The starting design was a 92-residue helical minibinder, modelled against a bacterial glycine cleavage system H protein. Nothing was tested at the bench: the structures and all effects on binding are a model's predictions.

Target sequence: MSEFQGCQLPEDLHYDLDYVWARPEEDGTFTIGVTDPAQTMSGRLQKARIKKVGTHLEAGRHVATLESGKWAGGVPVPFAGSVVARNDTLLENPHLINIDPYGDAWIARVRPDDPATALERLHTGPDAVAALQAWIKRYDVQCMRCSD

Starting binder: GLERAIERFVRRYGGRDPLVRRAARLARRARRRFEDGDQAYLLRRILGRRGLSLEMIARNLQFLFATSPNLRPLVADADALIDDVRARIRAQ

Predicted structure:
């Protein structure tokens, strides 16, 4: 687990746009969530909208929208695919994202139309972590997680 | 609609402020590029937030643009706006 300015940056995840993480699953799907610096910058989340299971997304479309008192943003998926699961807990308790962004607060699972393309559009390893650190530094993010 | 949300934002933040005008121009450029309802929804929610600094508005715009492939051409201008807002704050 890499850490920078209090932000947890798992080295074994894939990333898009410095704030979306993806985990490849054994069944060919990807679990999608938002990073620790993204949840920190948003503040306490009050609303989540997640696409319904069965929804097909073109590459770059949002699988979810998230809102707080100070922030409204989308959660993009960089590959075309279909939603196969969503975390309905977040519809009632979106602040779980601020507590456990990499674990219990996963947002959706998406089956890519083409798994090879999905992997090509995600980033992992030292370069992905370095990009996240640069983003954290640029916006002077000091990560914190809500306590339960 | 959305143009009215932009006009309200400008009045709230100060229509004579060149940085506020730049944010409004970015919002209008984004509007002309929209491909789905989530982009319009998010832009209205960003501009309608109460109590946000202009810097936070600019950061929200940058996120919307960066997370929307059709809006990515606007990212550099949003980054420049963020930098200029921060520079003004540091000069105070």
């Amino acid at each position: 687990m890499s850490e920078f300015q209090g932000c947890q940056l798992p080295e074994d995840l894939h990333y898009d746009l410095d704030y979306v993480w993806a985990r490849p699953e054994e069944d060919g799907t990807f679990t999608i969530g938002v990073t620790d610096p993204a949840q920190t910058m948003s503040g306490r989340l009050q609303k989540a909208r997640i696409k319904k299971v069965g929804t097909h997304l073109e590459a770059g479309r949002h699988v979810a929208t998230l809102e707080s008192g100070k922030w409204a943003g989308g959660v993009p998926v960089p590959f075309a695919g279909s939603v196969v699961a969503r975390n309905d807990t977040l519809l009632e308790n979106p602040h779980l994202i601020n507590i456990d962004p990499y674990g219990d607060a996963w947002i959706a699972r998406v089956r890519p139309d083409d798994p090879a393309t999905a992997l090509e559009r995600l980033h992992t390893g030292p370069d992905a972590v370095a990009a996240l650190q640069a983003w954290i530094k640029r916006y002077d993010v000091q990560c914190m997680r809500c306590s339960d | 609609g959305l143009e009215r949300a932009i006009e309200r934002f400008v009045r709230r933040y100060g229509g004579r402020d060149p940085l506020v005008r730049r944010a409004a121009r970015l919002a209008r450029r984004a509007r002309r590029r929209f491909e789905d309802g989530d982009q319009a929804y998010l832009l209205r929610r960003i501009l309608g937030r109460r109590g946000l600094s202009l810097e936070m508005i600019a950061r929200n715009l940058q996120f919307l643009f960066a997370t929307s492939p059709n809006l990515r051409p606007l990212v550099a201008d949003a980054d420049a706006l963020i930098d200029d807002v921060r520079a003004r704050i540091r000069a105070q």

The binder's third helix lay across the target's strands, with Leu42 against target Thr65, Ala72 and Gly73. Binder Tyr41, Arg45 and Arg49 converged on target Glu67. From the fourth helix, Asn60 and Phe63 met target Trp71, while the fifth helix reached target Arg138. This design was the first baseline, and each variant was built on the baseline and compared with it.

The first design combined Y41W, R59M and A66D and was computed to be unfavorable. In helix 3, tryptophan kept Tyr41's contact with target Arg49 and Glu67 but lost its hydrogen bond to the glutamate. In helix 4, Met59 only grazed the target where arginine had rested on target Met41 and Tyr139, and Asp66 brought a negative charge near target Asp18. Any of these could have contributed.

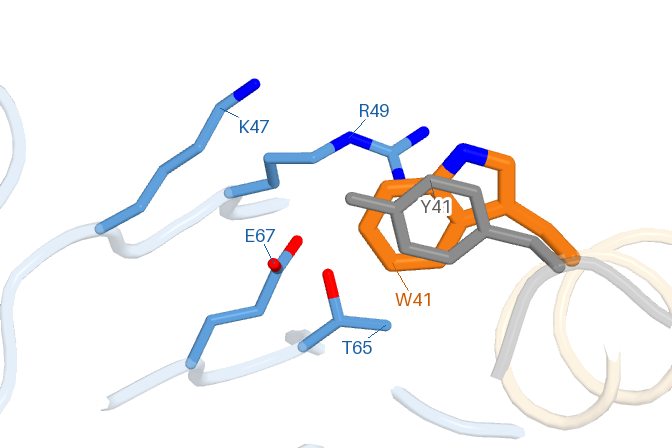
Y41W is shown with the old side chain in gray, the new one in orange, and target Lys47, Arg49, Thr65 and Glu67 in blue. Each close-up shows one of several predicted models, with close polar atoms joined by dashes; the text follows the consensus of the predictions, so the two can differ.

Together, R45W, R49Y and F63M were computed to be about neutral. Both binder arginines gave up salt bridges to target Glu67, and Tyr49 found no lasting partner. Trp45, however, hydrogen-bonded to that glutamate and lay against target Lys70, Trp71 and Ala72, while position 63 moved from target Trp71 to Tyr19 and Trp135. Gains may have offset losses, and the baseline stayed.

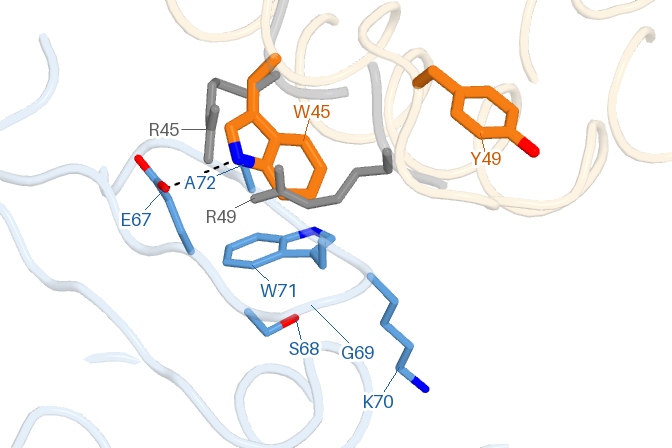
R45W and R49Y appear beside the target stretch from Glu67 to Ala72.

L52Y, in the loop before helix 4, was computed to be unfavorable. Leucine had rested on target Lys70. Tyrosine kept that contact, extended it to Trp71 and hydrogen-bonded to the backbone of both, so the contacts do not explain the decline.

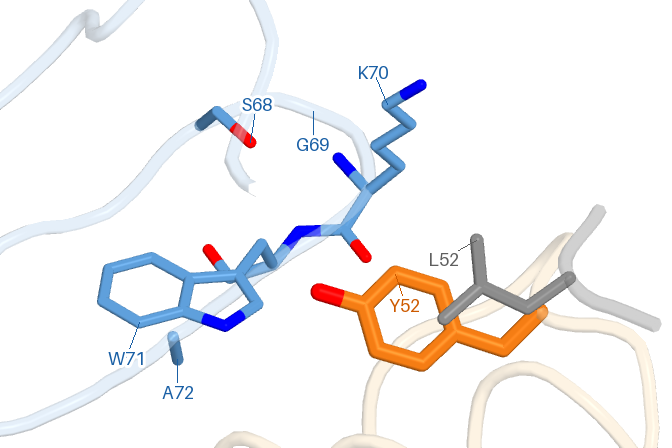
L52Y is drawn with target Gly69, Lys70 and Trp71.

For L42F, in helix 3, the computed effect was strongly unfavorable. The model could not place this variant reliably, leaving its contacts unknown. Leucine had fitted against target Thr65, Ala72 and Gly73, small residues that allow a close approach, and a bulky ring may have been hard to accommodate there.

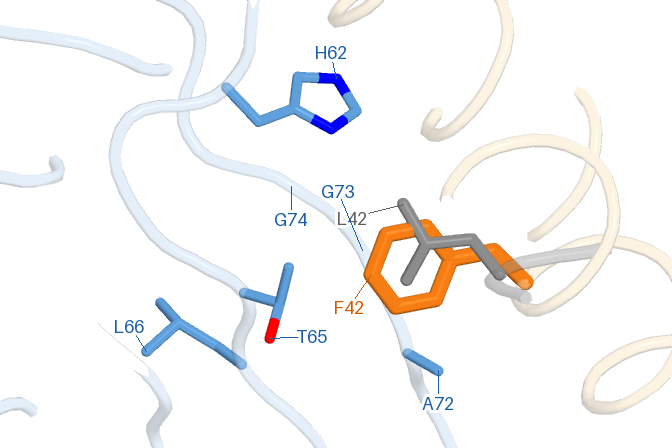
L42F is shown among target His62, Thr65, Ala72 and Gly73.

D38Y, also in helix 3, made little computed difference. Aspartate's salt bridges to target Arg49 and Lys51 gave way to broad tyrosine contact with those residues and the stretch from His62 to Thr65. Binder Asp36 picked up a salt bridge to target Lys51, which perhaps helped even the trade. The mutation was not kept.

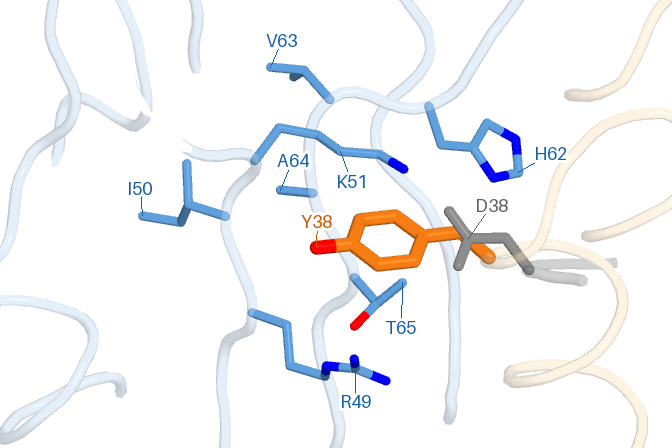
D38Y appears with target Arg49, Lys51, His62 and Thr65.

L42R was computed to be highly unfavorable, and the binder's placement was again too uncertain to interpret. Arginine is long and charged, and shielding it from water is costly. It probably suited the snug site against target Thr65, Ala72 and Gly73 much less well than leucine did.

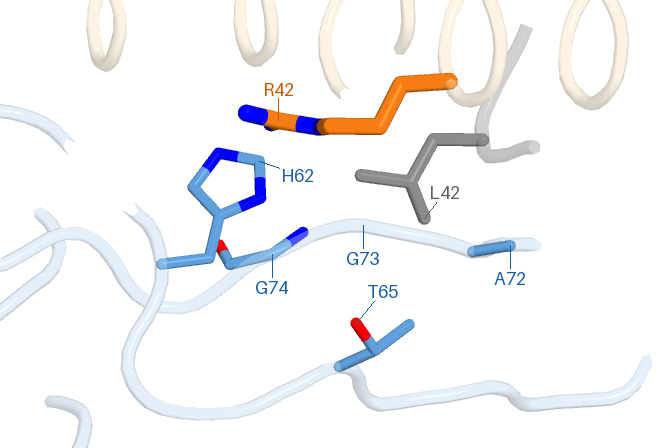
Target Thr65, Ala72, Gly73 and Gly74 are drawn around L42R.

F63H, in helix 4, was computed to be strongly favorable and became the baseline. Phenylalanine had leaned on target Trp71. Histidine nestled among target Tyr19, Trp71 and Gly73 and hydrogen-bonded to the backbone of Gly74. Its ring offers both a flat face and polar nitrogens, a likely match for aromatic residues beside an accessible backbone. Elsewhere, binder Gln62 gained a hydrogen bond to target Tyr139, although binder Arg86 came near the like charge of target Arg138.

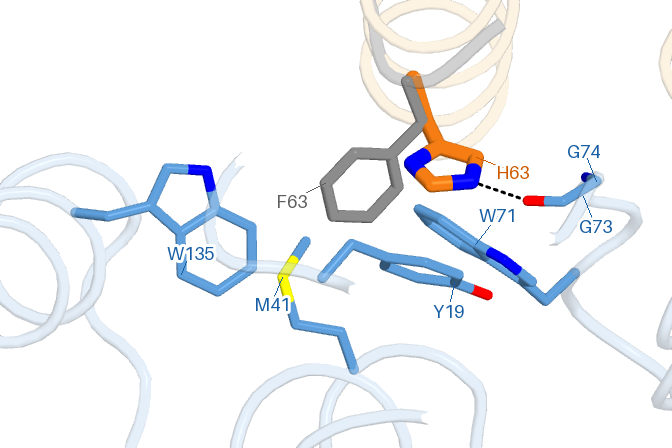
F63H is shown with target Tyr19, Trp71, Gly73 and Gly74.

On this new baseline, D38A was computed to be unfavorable. The helix 3 aspartate had formed a salt bridge with target Lys51, whereas alanine merely brushed target His62. The earlier tyrosine suggests that this charge could be traded for broad contact, but alanine offered little in return.

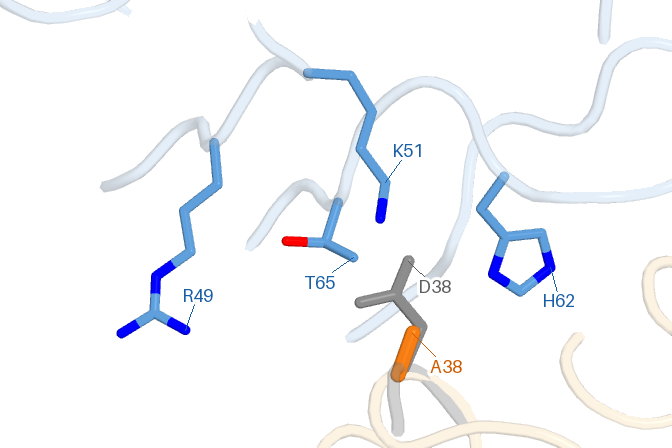
D38A appears alongside target Arg49, Lys51 and His62.

The computed effect of R59L, in helix 4, was favorable, and it was carried forward. Arginine had hydrogen-bonded to the backbone of target Tyr139, while leucine made only light contact with target Met41, Trp71 and Tyr139. Binder Arg86 now bonded to that backbone, and binder Arg45 fitted less closely against target Glu67. An uncharged side chain may suit this largely nonpolar patch, though such faint contacts leave the reason uncertain.

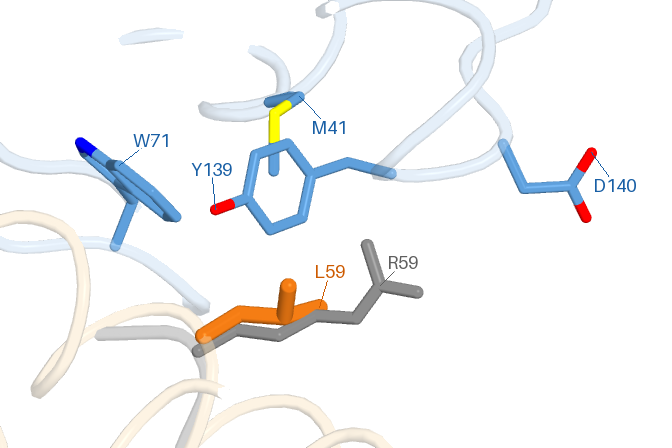
R59L is drawn with target Met41, Trp71 and Tyr139.

Next door, N60S was computed to be unfavorable. Asparagine had hydrogen-bonded to the backbone of target Lys70 and Ala72 while resting against Trp71. Serine only skimmed these residues. Although polar, it is shorter and lacks the amide that probably let asparagine span this piece of backbone.

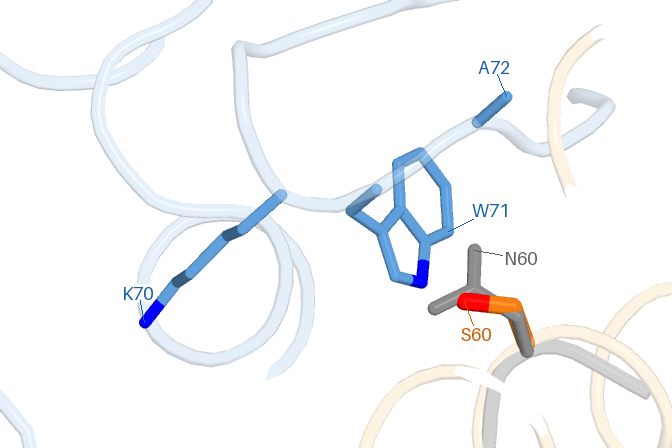
N60S is shown beside target Lys70, Trp71 and Ala72.

A design with R49L, L59M and V75R was computed to be roughly neutral and was set aside. In the binder's loop, Leu49 lay against target Lys70 and Trp71, giving up arginine's salt bridge to Glu67 and its backbone hydrogen bonds. Met59 settled against target Tyr139, and position 75 in helix 5, previously without a stable partner, formed a salt bridge with target Asp18. The individual effects could not be separated.

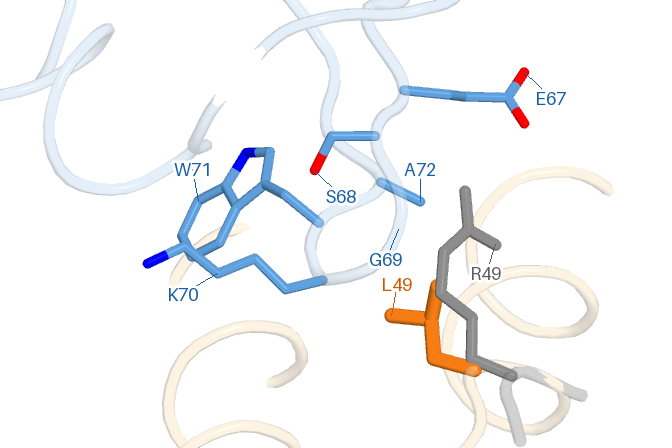
R49L appears with target Glu67, Lys70 and Trp71.

Combining L42F, R45P and R72T was computed to be very unfavorable. Phe42 kept leucine's neighbors and added target His62 and Gly74. Pro45 touched target Ala72 but lost the salt bridge to Glu67, and Thr72 in helix 5 lost a faint contact with target Leu17. Proline may have distorted helix 3, though L42F had already been very costly alone.

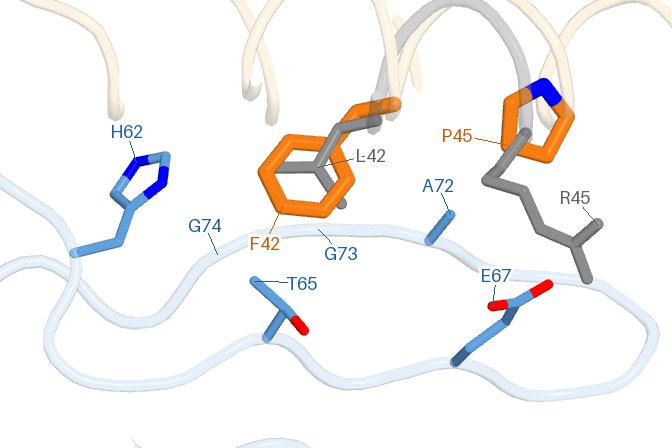
L42F and R45P are drawn with target His62, Thr65, Glu67 and Ala72.

A66I, R72M and R86A had a strongly unfavorable computed effect. Position 66 stayed at the fringe near target Leu17, and Met72 made no lasting contact. In helix 5, Ala86 removed the like-charge pairing with target Arg138, but also the hydrogen bond to target Tyr139's backbone. Binder Gln62 lost its hold on that tyrosine too. Loosening this edge is a plausible cause, though no single mutation can be blamed.

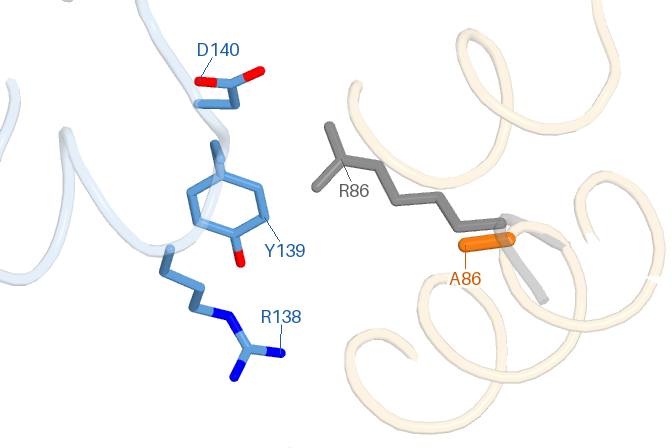
R86A is shown near target Arg138, Tyr139 and Asp140.

The combination of R49I, H63F and A66D was computed to be unfavorable. Ile49 exchanged arginine's polar bonds for nonpolar contact with target Lys70 and Trp71, and Asp66 gained a hydrogen bond to target Tyr19. Phe63 touched the same residues as histidine, except that it could not bond to the backbone of target Gly74. That fits the earlier result at position 63, although the other mutations may have mattered.

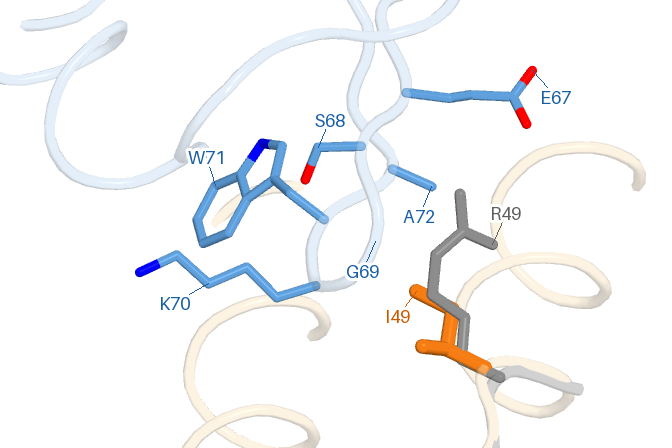
R49I appears beside target Glu67, Ser68, Lys70 and Trp71.

With L42F, I46M and R49L, the computed outcome was heavily unfavorable. Met46 in helix 3 grazed target Ala72, as isoleucine had, and Leu49 again gave up arginine's polar bonds. Phe42 reached target His62 and Gly74 but lost Ala72. Given its effect alone, the phenylalanine was the likeliest culprit.

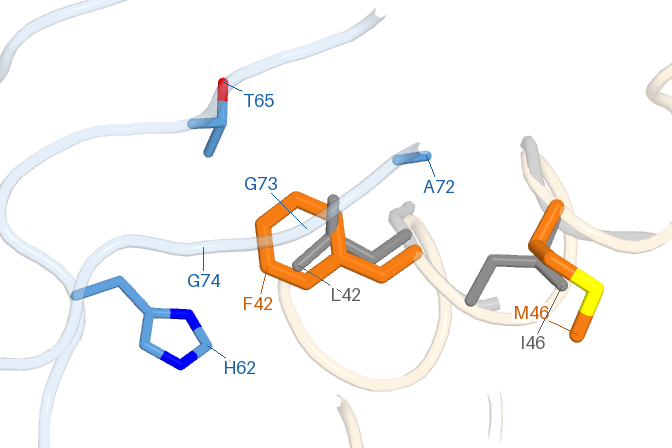
L42F and I46M are shown with target His62, Thr65, Ala72 and Gly74.

L52Q left the computed result essentially unchanged and was not adopted. The loop glutamine stayed against target Lys70 and added a hydrogen bond to the backbone of Gly69. Meanwhile, binder Asn60 lost its bond to the backbone of target Lys70, possibly cancelling the gain.

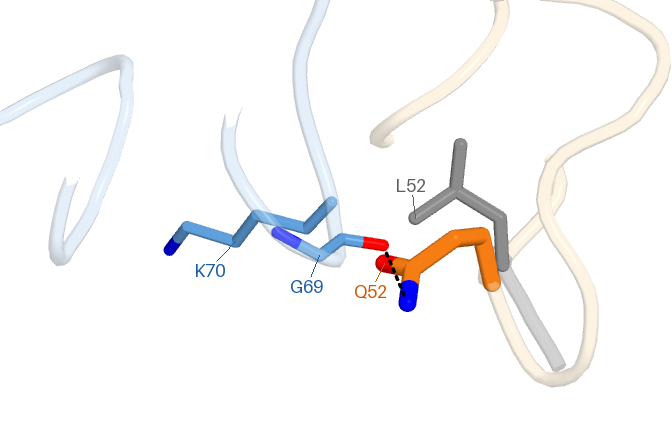
L52Q is drawn next to target Gly69 and Lys70.

S68A, in the loop between helices 4 and 5, was computed to be about neutral, so the baseline stood. Serine had only a glancing contact with target His62 and alanine had no stable one, suggesting that the hydroxyl contributed little.

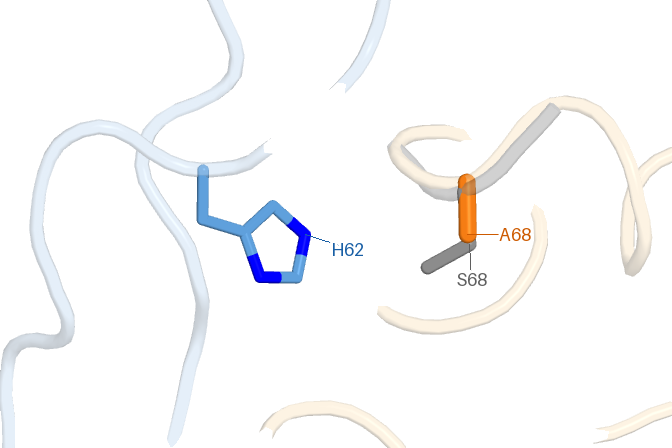
S68A is shown with target His62.

L59P, N60L and N70D together were computed to be strongly unfavorable. Pro59 lost leucine's light contacts and may have disturbed helix 4. Leu60 still touched target Trp71 but could not make asparagine's backbone hydrogen bonds, and binder Gln62 came away from target Tyr139. In helix 5, Asp70 turned a faint contact with target Arg61 into a salt bridge, apparently too little to compensate.

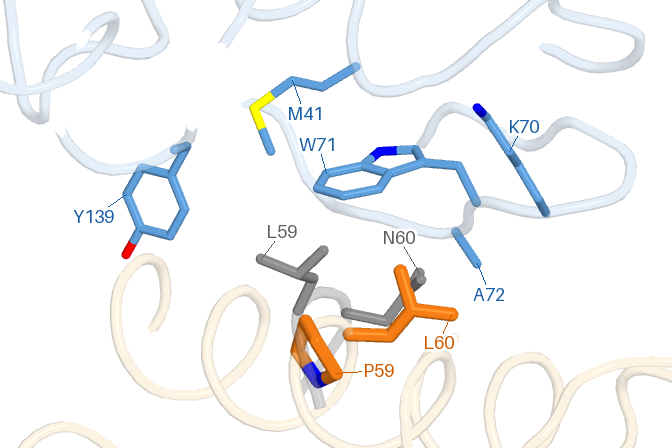
L59P and N60L appear with target Met41, Lys70, Trp71, Ala72 and Tyr139.

The loop mutations D36Y, R49L and L52V were computed to be favorable as a set, and all were kept. Tyr36 lay against target Arg61 in place of a salt bridge. Leu49 traded arginine's polar bonds for nonpolar contact with target Lys70 and Trp71, and Val52 preserved leucine's contact with that lysine. Aromatic rings often pair well with arginine, and lysine's long stem can accept nonpolar neighbors. Either might have helped, but none of these mutations was tried alone.

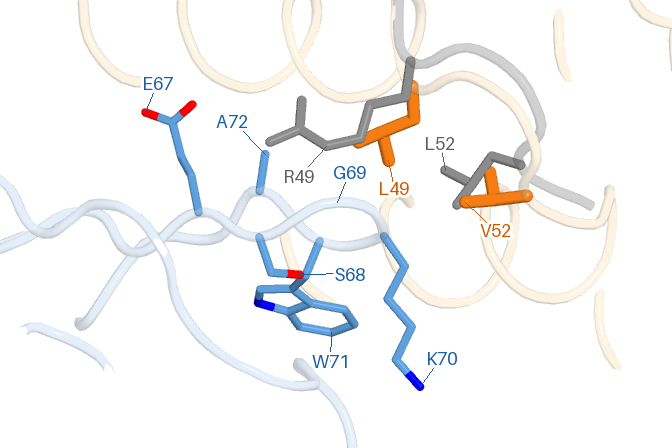
R49L and L52V are shown along the target stretch from Glu67 to Ala72.

That design was the best overall, carrying D36Y, R49L, L52V, R59L and F63H. It was computed to be far more favorable than the start, and its interface was predicted with confidence.

Final binder: GLERAIERFVRRYGGRDPLVRRAARLARRARRRFEYGDQAYLLRRILGLRGVSLEMIALNLQHLFATSPNLRPLVADADALIDDVRARIRAQ

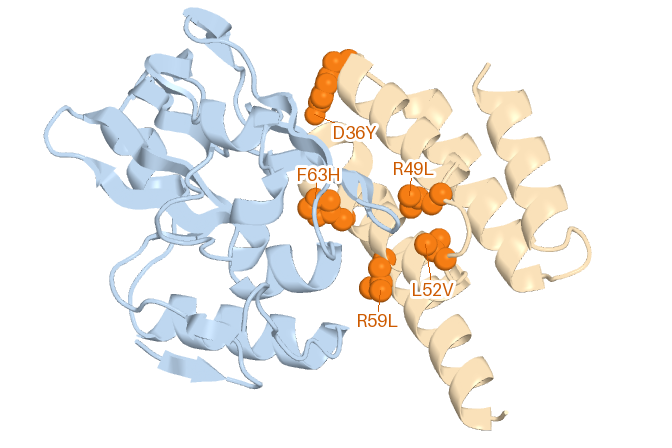
The whole final complex shows the target in pale blue and the binder in pale orange, with side chains that differ from the start as orange spheres.

Against this target, the predictions favor a close fit to the stretch from Thr65 to Gly74, with hydrogen bonds to its backbone. The clearest preferences on the binder are leucine at 42 against small target residues, asparagine at 60 to reach the backbone on either side of target Trp71, and histidine at 63 to combine ring contact with a bond to target Gly74.

Around that center, the predictions favor leucine over arginine at binder position 59, and either an acid or a broad aromatic side chain at 38, near target Lys51. Tyrosine at 36 and aliphatic residues at 49 and 52 are supported as a group. The best model also keeps binder Tyr41 and Arg45 on target Glu67, and binder Gln62, Asp79, Asp83 and Arg86 around target Arg138 and Tyr139, though their separate contributions are untested. The predictions argue against phenylalanine or arginine at binder position 42, alanine at 38, tyrosine at 52 and serine at 60, and, less directly, against prolines in the contacting helices.